Designing a minibinder against limonene-1,2-epoxide hydrolase

How does a small helical protein hold a surface where oily side chains lie among charges and exposed backbone? Burying nonpolar groups is favorable, but polar groups stripped of water need new partners. This site on limonene-1,2-epoxide hydrolase poses both demands. Every structure and outcome here is computed, and nothing has been measured at the bench.

The target: MSANVGRKQAGKEHRGNETAQAVALVREFFEATVATPEGFWNSFHAYFNDGTIWENVGLAQTIGPEEATNFARAFPVQFHHMRIEDLVLSGEGNRIHAERVDHFCRQDGTIILTVRALGVIEIEGGKIARWRDYFDTAGFLAAIGQQAG

The starting 71-residue binder: SSYSDEEFEALLIFLVQTAIRYVEELGLEDAEEALARLRRYFPRQFGDEDSEDSRELIRLVREEVRRYLAQ

Backbone model:
């Protein structure tokens, strides 16, 4: 009885530590993306593994930090920096949900584009292994298209 | 067609702008290199190669990138 209780408590404590570490890593990642104008794409090399899948669900995907960096640099919204609002992190173990509002901003702080997103982020070995963002892709594409119209 | 005219136009503009950004950021000299990256990164839009919409998107993106490179 005592050994089984101790093993259950150790397993619960390990999982709680894993969750806290994963939440901290995801928070650190999002803070890095807004810390400097270059932070959005420079953070991929620090936080991704070579096999990390970043998916903008229904629109795009990349594998690894080099592809993610190239995709972010080629992003057709010309912005100076990002701002993140209302970040709420939750989850269990290595699987973290990140609800937030991302603003793409000009140098003077004017908002060019706003994306409300729910991210699912999986952590492995102290790095992001997978990042799926769910958002209104039809609205996003429509906003891009208004410049042509 | 699986896209309305408005959806097709918005997607086309996005893909052309993205392809031109790849050309600029990566120094690409060939429209096919830009298209290869678009195909890799946007599998939904290029997943059904028999789709008339997908073929038209590819054709138009290629044409615009080639026009850009010829400047």
């Amino acid at each position: 009885m005592s050994a089984n209780v101790g093993r259950k408590q150790a397993g619960k404590e390990h999982r709680g530590n894993e969750t806290a570490q994963a939440v901290a890593l995801v928070r650190e990642f999002f803070e890095a993306t807004v810390a400097t104008p270059e932070g959005f794409w420079n953070s991929f090399h620090a936080y991704f593994n070579d096999g990390t899948i970043w998916e903008n669900v229904g629109l795009a995907q990349t594998i690894g930090p080099e592809e993610a960096t190239n995709f972010a640099r080629a992003f057709p919204v010309q912005f100076h920096h990002m701002r993140i609002e209302d970040l709420v992190l939750s989850g269990e173990g290595n699987r973290i949900h990140a609800e937030r509002v991302d603003h793409f901003c000009r140098q003077d702080g004017t908002i060019i584009l706003t994306v409300r997103a729910l991210g699912v982020i999986e952590i492995e070995g102290g790095k992001i292994a997978r990042w799926r963002d769910y958002f209104d892709t039809a609205g996003f594409l429509a906003a891009i298209g208004q410049q042509a119209g | 067609s699986s896209y309305s005219d408005e959806e097709f136009e918005a997607l086309l503009i996005f893909l052309v702008q993205t392809a031109i950004r790849y050309v600029e950021e990566l120094g690409l000299e060939d429209a096919e290199e830009a298209l290869a990256r678009l195909r890799r990164y946007f599998p939904r839009q290029f997943g059904d190669e028999d789709s008339e919409d997908s073929r038209e998107l590819i054709r138009l993106v290629r044409e615009e990138v080639r026009r850009y490179l010829a400047q």

Each round makes substitutions in the working design, the best binder so far. The start has no reliably modelled position on the target.

What happens with Phe14Asn in helix 1 and Arg44Thr in a loop?

Result: The pair is inferior by the score and is dropped. An aromatic ring and a positive charge are gone, but neither binder is placed reliably, so contacts cannot explain the decline.

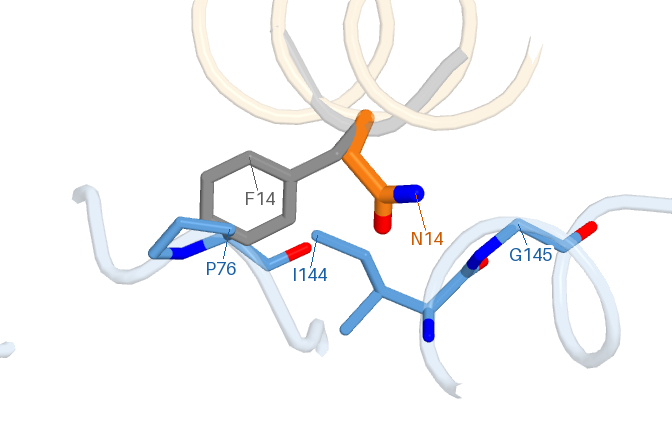
Phe14Asn, with the old binder laid onto the new pose, showing the old side chain in gray, the new in orange, and target Pro76, Ile144 and Gly145 in blue. The close-ups each come from a single predicted structure, whose polar contacts are dashed; the description keeps to bonds found in a majority of the models.

What about Arg21Phe and Glu24Asp, both in helix 1?

Result: The score is essentially unchanged, and the start stays. Trading a charge for a ring and shortening an acid leaves the placement uncertain.

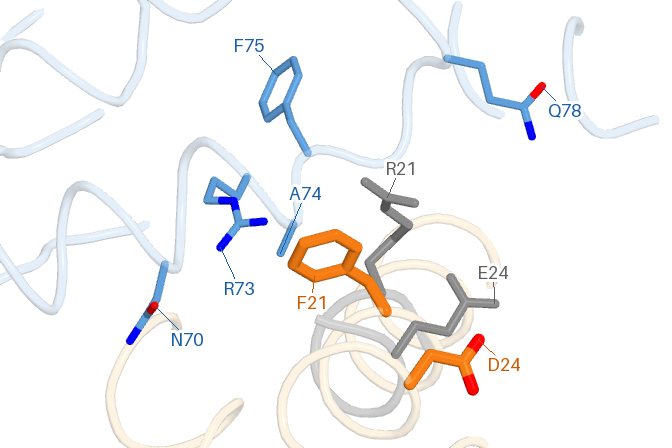
Arg21Phe and Glu24Asp with target Asn70, Arg73, Ala74, Phe75 and Gln78.

How do Ser2Asp in a loop and Arg37His in helix 2 fare?

Result: The variant is superior by the score and becomes the working design. It now has a credible pose, yet neither new residue steadily touches the target, leaving the gain unexplained.

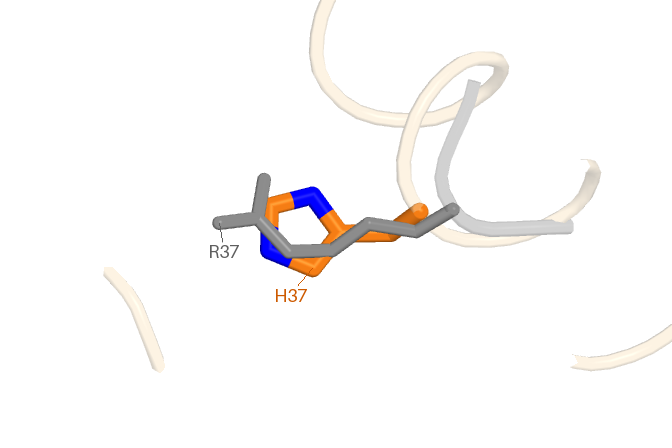
Arg37His, with no target residue near enough to draw.

What follows from Glu9Arg in helix 1 and Tyr41Met in helix 2?

Result: Together they are predicted to strengthen binding greatly, and both are kept. Glu9 had no lasting contact, whereas Arg9 hydrogen-bonds to the backbone of target Gly145. Met41 retains tyrosine's backbone-to-backbone bond with target Gln61 and its packing against Glu67, while exchanging Thr62 for Phe71, a plausible partner for a flexible nonpolar chain.

The binder also shifts. Its Glu6 gains target Ala142 and its Glu7 gains Leu141 and Ala142, while its Leu11 and Phe14 leave Leu141 and its Ile13 leaves Gly145. Neither substitution can take sole credit.

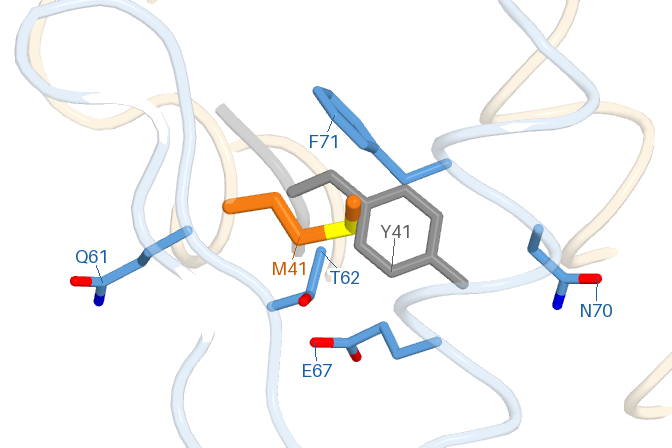
Tyr41Met with target Gln61, Thr62, Glu67, Asn70 and Phe71.

And Glu6Gln in helix 1 with Phe42Leu in a loop?

Result: This variant is far inferior by the score and is discarded. Glu6 lay against target Ala142, Gly145 and Gln146; Gln6 holds none of them. Phe42 covered target Leu59, Ala60 and Phe71; the smaller leucine reaches only Ala60. The pose moves, giving binder Phe14 and Gln17 new contacts but costing those of Glu7 and Arg9. Losing the ring may uncover a nonpolar patch, though either substitution could be responsible.

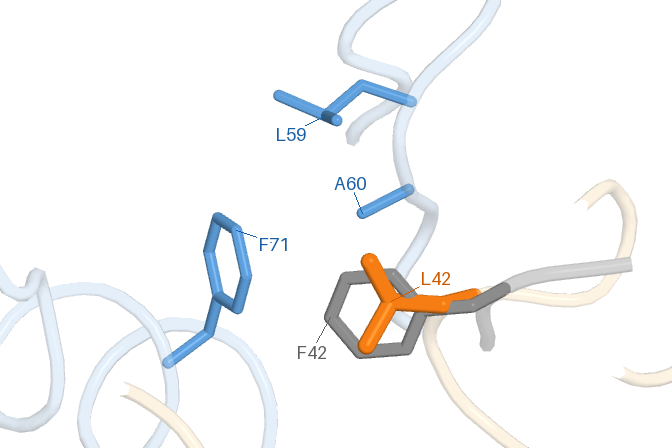
Phe42Leu with target Leu59, Ala60 and Phe71.

What does Glu6Met do alone?

Result: Predicted binding is about the same, so Glu6 stays. Methionine rests on the same three target residues, suggesting that this position needs no charge. Binder Arg9 loses its bond to target Gly145 without evident cost.

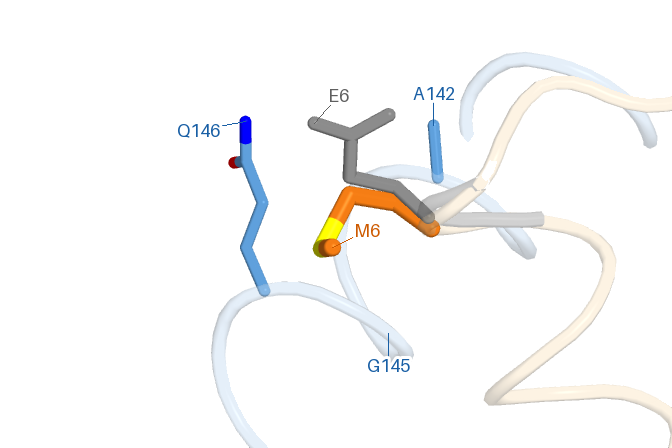
Glu6Met with target Ala142, Gly145 and Gln146.

What if Gln17Met in helix 1 accompanies Arg40Tyr in helix 2?

Result: The pair is predicted to weaken binding greatly and is set aside. Gln17 touched target Ala74 and hydrogen-bonded to its backbone, while Arg40 formed a salt bridge with target Glu67. The replacements lack the amide and the charge for those bonds, and the binder's placement becomes uncertain. Either loss might matter.

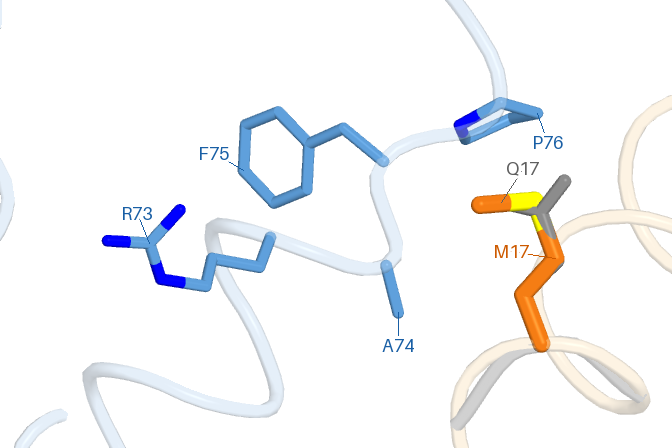
Gln17Met, laid onto the earlier design's pose, with target Arg73, Ala74, Phe75 and Pro76.

Where do Glu7Lys and Tyr22Trp, both in helix 1, lead?

Result: By the score they are far inferior, and neither is kept. Glu7 rested on target Leu141 and Ala142, and Tyr22 packed against and hydrogen-bonded to target Glu67. The variant has no dependable pose, so the reversed charge and the bulkier ring both remain suspects.

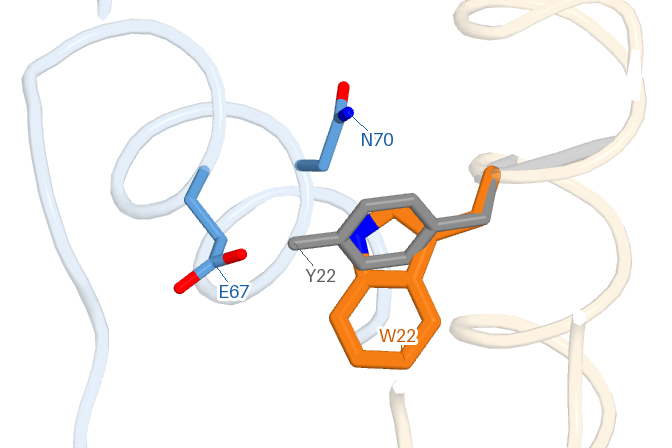
Tyr22Trp, laid onto the earlier design's pose, with target Glu67 and Asn70.

What comes of adding a hydroxyl to helix 1 with Ala10Ser?

Result: It is predicted to weaken binding, so alanine stays. Ala10 nestled against target Leu141 and Ile144. Serine keeps Leu141 and bonds to its backbone, but loses Ile144. Binder Glu6 and Glu7 also lose packing, while Leu11, Ile13 and Gln17 gain some. The new bond probably does not repay dehydrating a hydroxyl among oily neighbors.

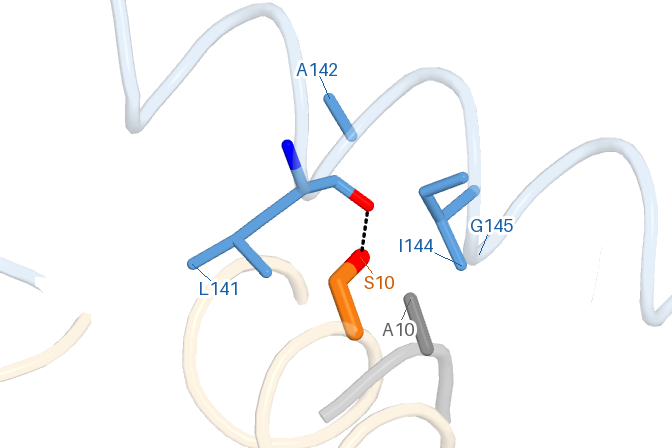
Ala10Ser with target Leu141, Ala142, Ile144 and Gly145.

How does Phe14Trp in helix 1 compare?

Result: It is far superior by the score and joins the working design. Phenylalanine touched target Phe71, Ala74, Phe75 and Pro76. Tryptophan keeps these, adds Leu59, Phe140, Leu141 and Ile144, and hydrogen-bonds to the backbone of Phe71. Binder Leu11 also regains target Leu141. The larger indole appears to fill a hydrophobic hollow between target helices while finding a partner for its NH.

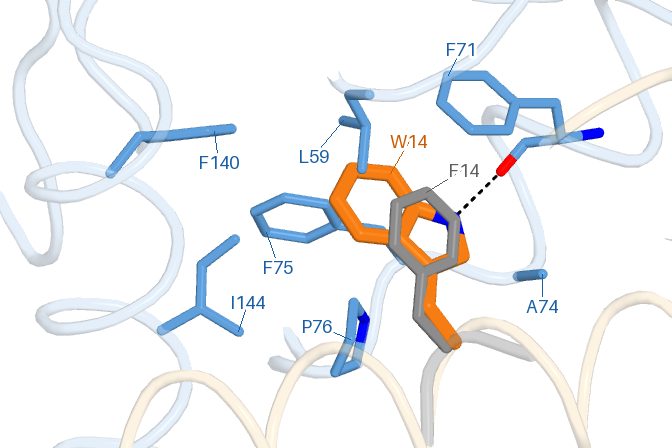
Phe14Trp with target Leu59, Phe71, Ala74, Phe75, Pro76, Phe140 and Ile144.

What of Gln17Asn in helix 1 with Leu28Thr in a loop?

Result: The score is about level, and neither is adopted. The shorter amide still touches target Ala74 and bonds to its backbone. Position 28 makes no stable contact either way.

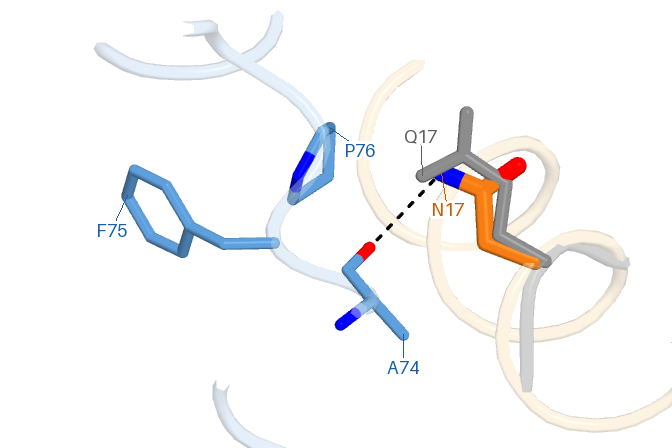
Gln17Asn with target Ala74, Phe75 and Pro76.

What happens when Glu7Gln removes a charge from helix 1?

Result: Predicted binding hardly moves, and Glu7 remains. Glutamine keeps target Leu141 and Ala142 and replaces packing against Ala138 with a bond to its backbone. The negative charge seems dispensable.

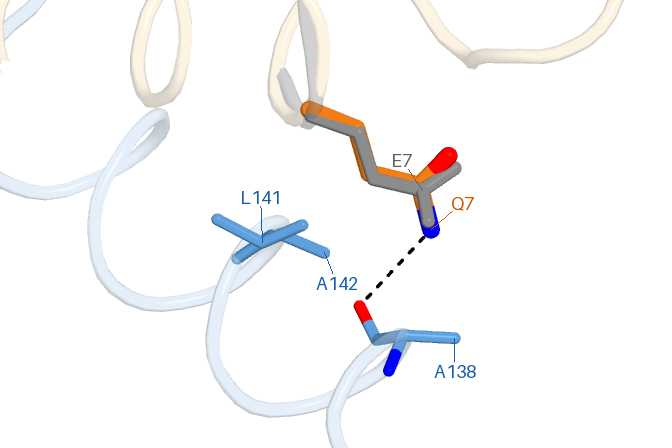
Glu7Gln with target Ala138, Leu141 and Ala142.

How does Gln17Asn fare alongside Leu15Ile, also in helix 1?

Result: The pair is comparable by the score and is not retained. Asn17 preserves the contacts with target Ala74, and neither residue at 15 engages the target steadily. Binder Arg40 picks up target Ile63 without apparent benefit.

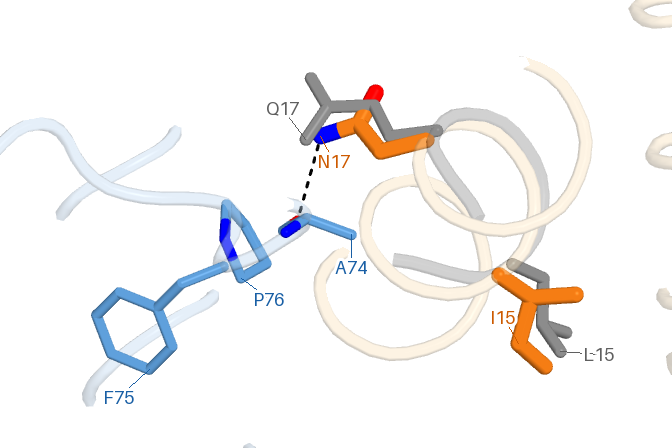
Gln17Asn and Leu15Ile with target Ala74, Phe75 and Pro76.

What does Ile58Val do in helix 3?

Result: Expected binding is much the same, so isoleucine stays. Neither side chain has a persistent target partner, which may be why trimming one carbon matters little.

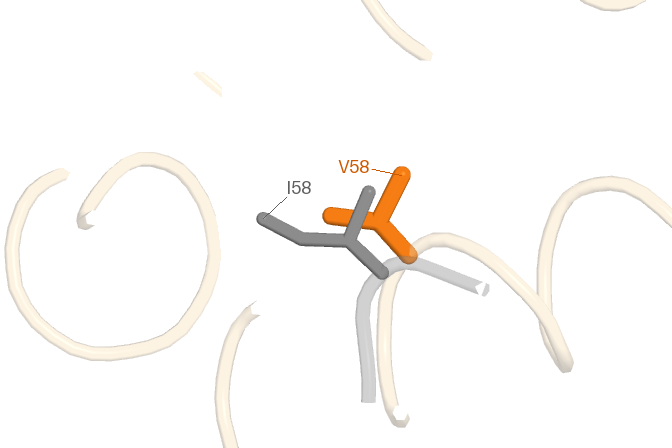
Ile58Val, with no target residue near enough to draw.

And Gln17Asn with its helix 1 neighbor Thr18Ala?

Result: The score holds roughly steady, and the working design stands. Asn17 again keeps target Ala74. Thr18 only grazed that residue, while Ala18 bonds through its backbone to target Asn70. Binder Tyr22 leaves target Glu67 to lean on Asn70, and binder Glu25 loses its bond to Asn70. These exchanges may cancel.

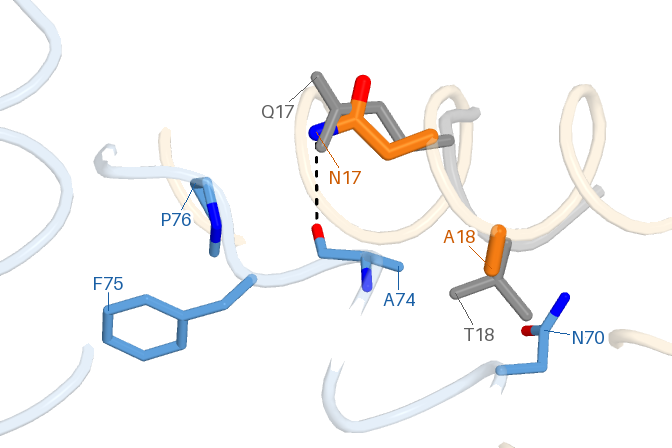
Gln17Asn and Thr18Ala with target Asn70, Ala74, Phe75 and Pro76.

What is the effect of Phe46Leu in a loop?

Result: No real change in binding is predicted, and Phe46 stays. Neither residue makes sustained target contact, so this ring seems to contribute little to the interface.

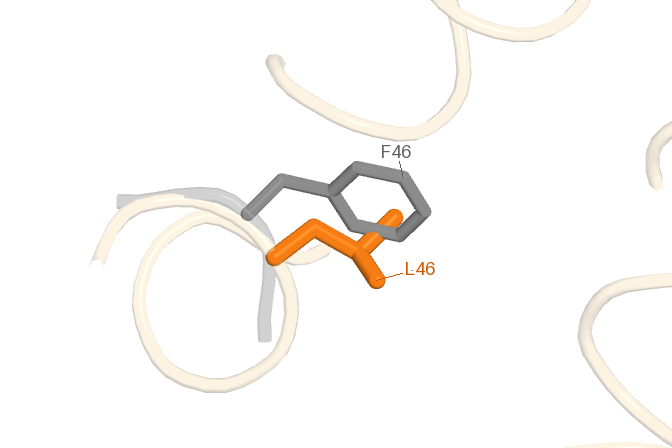
Phe46Leu, with no target residue near enough to draw.

What if Arg40Ala and Met41Arg move a positive charge along helix 2?

Result: The variant is inferior by the score and is dropped. Ala40 gives up the salt bridge to target Glu67, and Arg41 takes it over. Arg41 keeps the backbone bond to target Gln61 and gains Ile63 but loses Phe71, while binder Tyr22 loses its bond to Glu67. Relocating the bridge apparently fails to cover these losses, though the two substitutions cannot be separated.

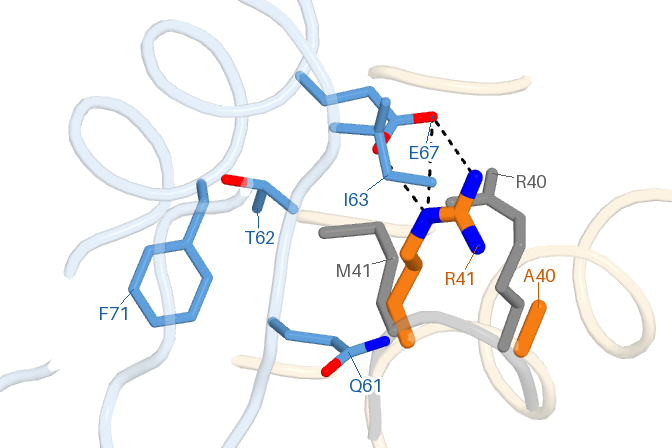
Met41Arg and Arg40Ala with target Gln61, Thr62, Ile63, Glu67 and Phe71.

The best design overall carries Ser2Asp, Glu9Arg, Phe14Trp, Arg37His and Tyr41Met. It is far superior to the start by the score, and its interface is modelled with confidence.

Its sequence: SDYSDEEFRALLIWLVQTAIRYVEELGLEDAEEALAHLRRMFPRQFGDEDSEDSRELIRLVREEVRRYLAQ

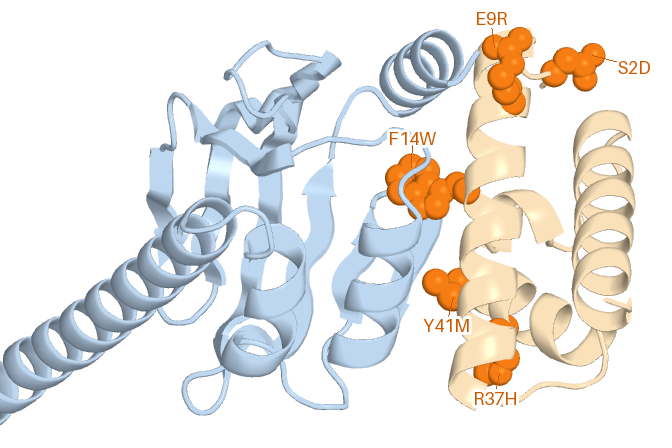
The final complex, with the target pale blue, the binder pale orange and side chains that differ from the start as orange spheres.

What, then, does this target want? The predictions most clearly favor tryptophan at binder position 14, reaching from target Phe71 across to Phe140 and Ile144, with a small nonpolar alanine nearby at 10. They also favor Arg40, Met41 and Phe42, pairing a charge with target Glu67 and covering Leu59 and Phe71, although that evidence comes from paired substitutions. Binder position 17 accepts either amide for bonding to target Ala74, and positions 6 and 7 supply packing without needing a negative charge.

The predictions argue against serine at 10 and, less certainly, against asparagine at 14, leucine at 42, or removing the amide at 17 or the arginine at 40. Lysine at 7 combined with tryptophan at 22 is also disfavored. An added hydrogen bond is not enough by itself here: the clearest predicted gain joins one to broad nonpolar packing.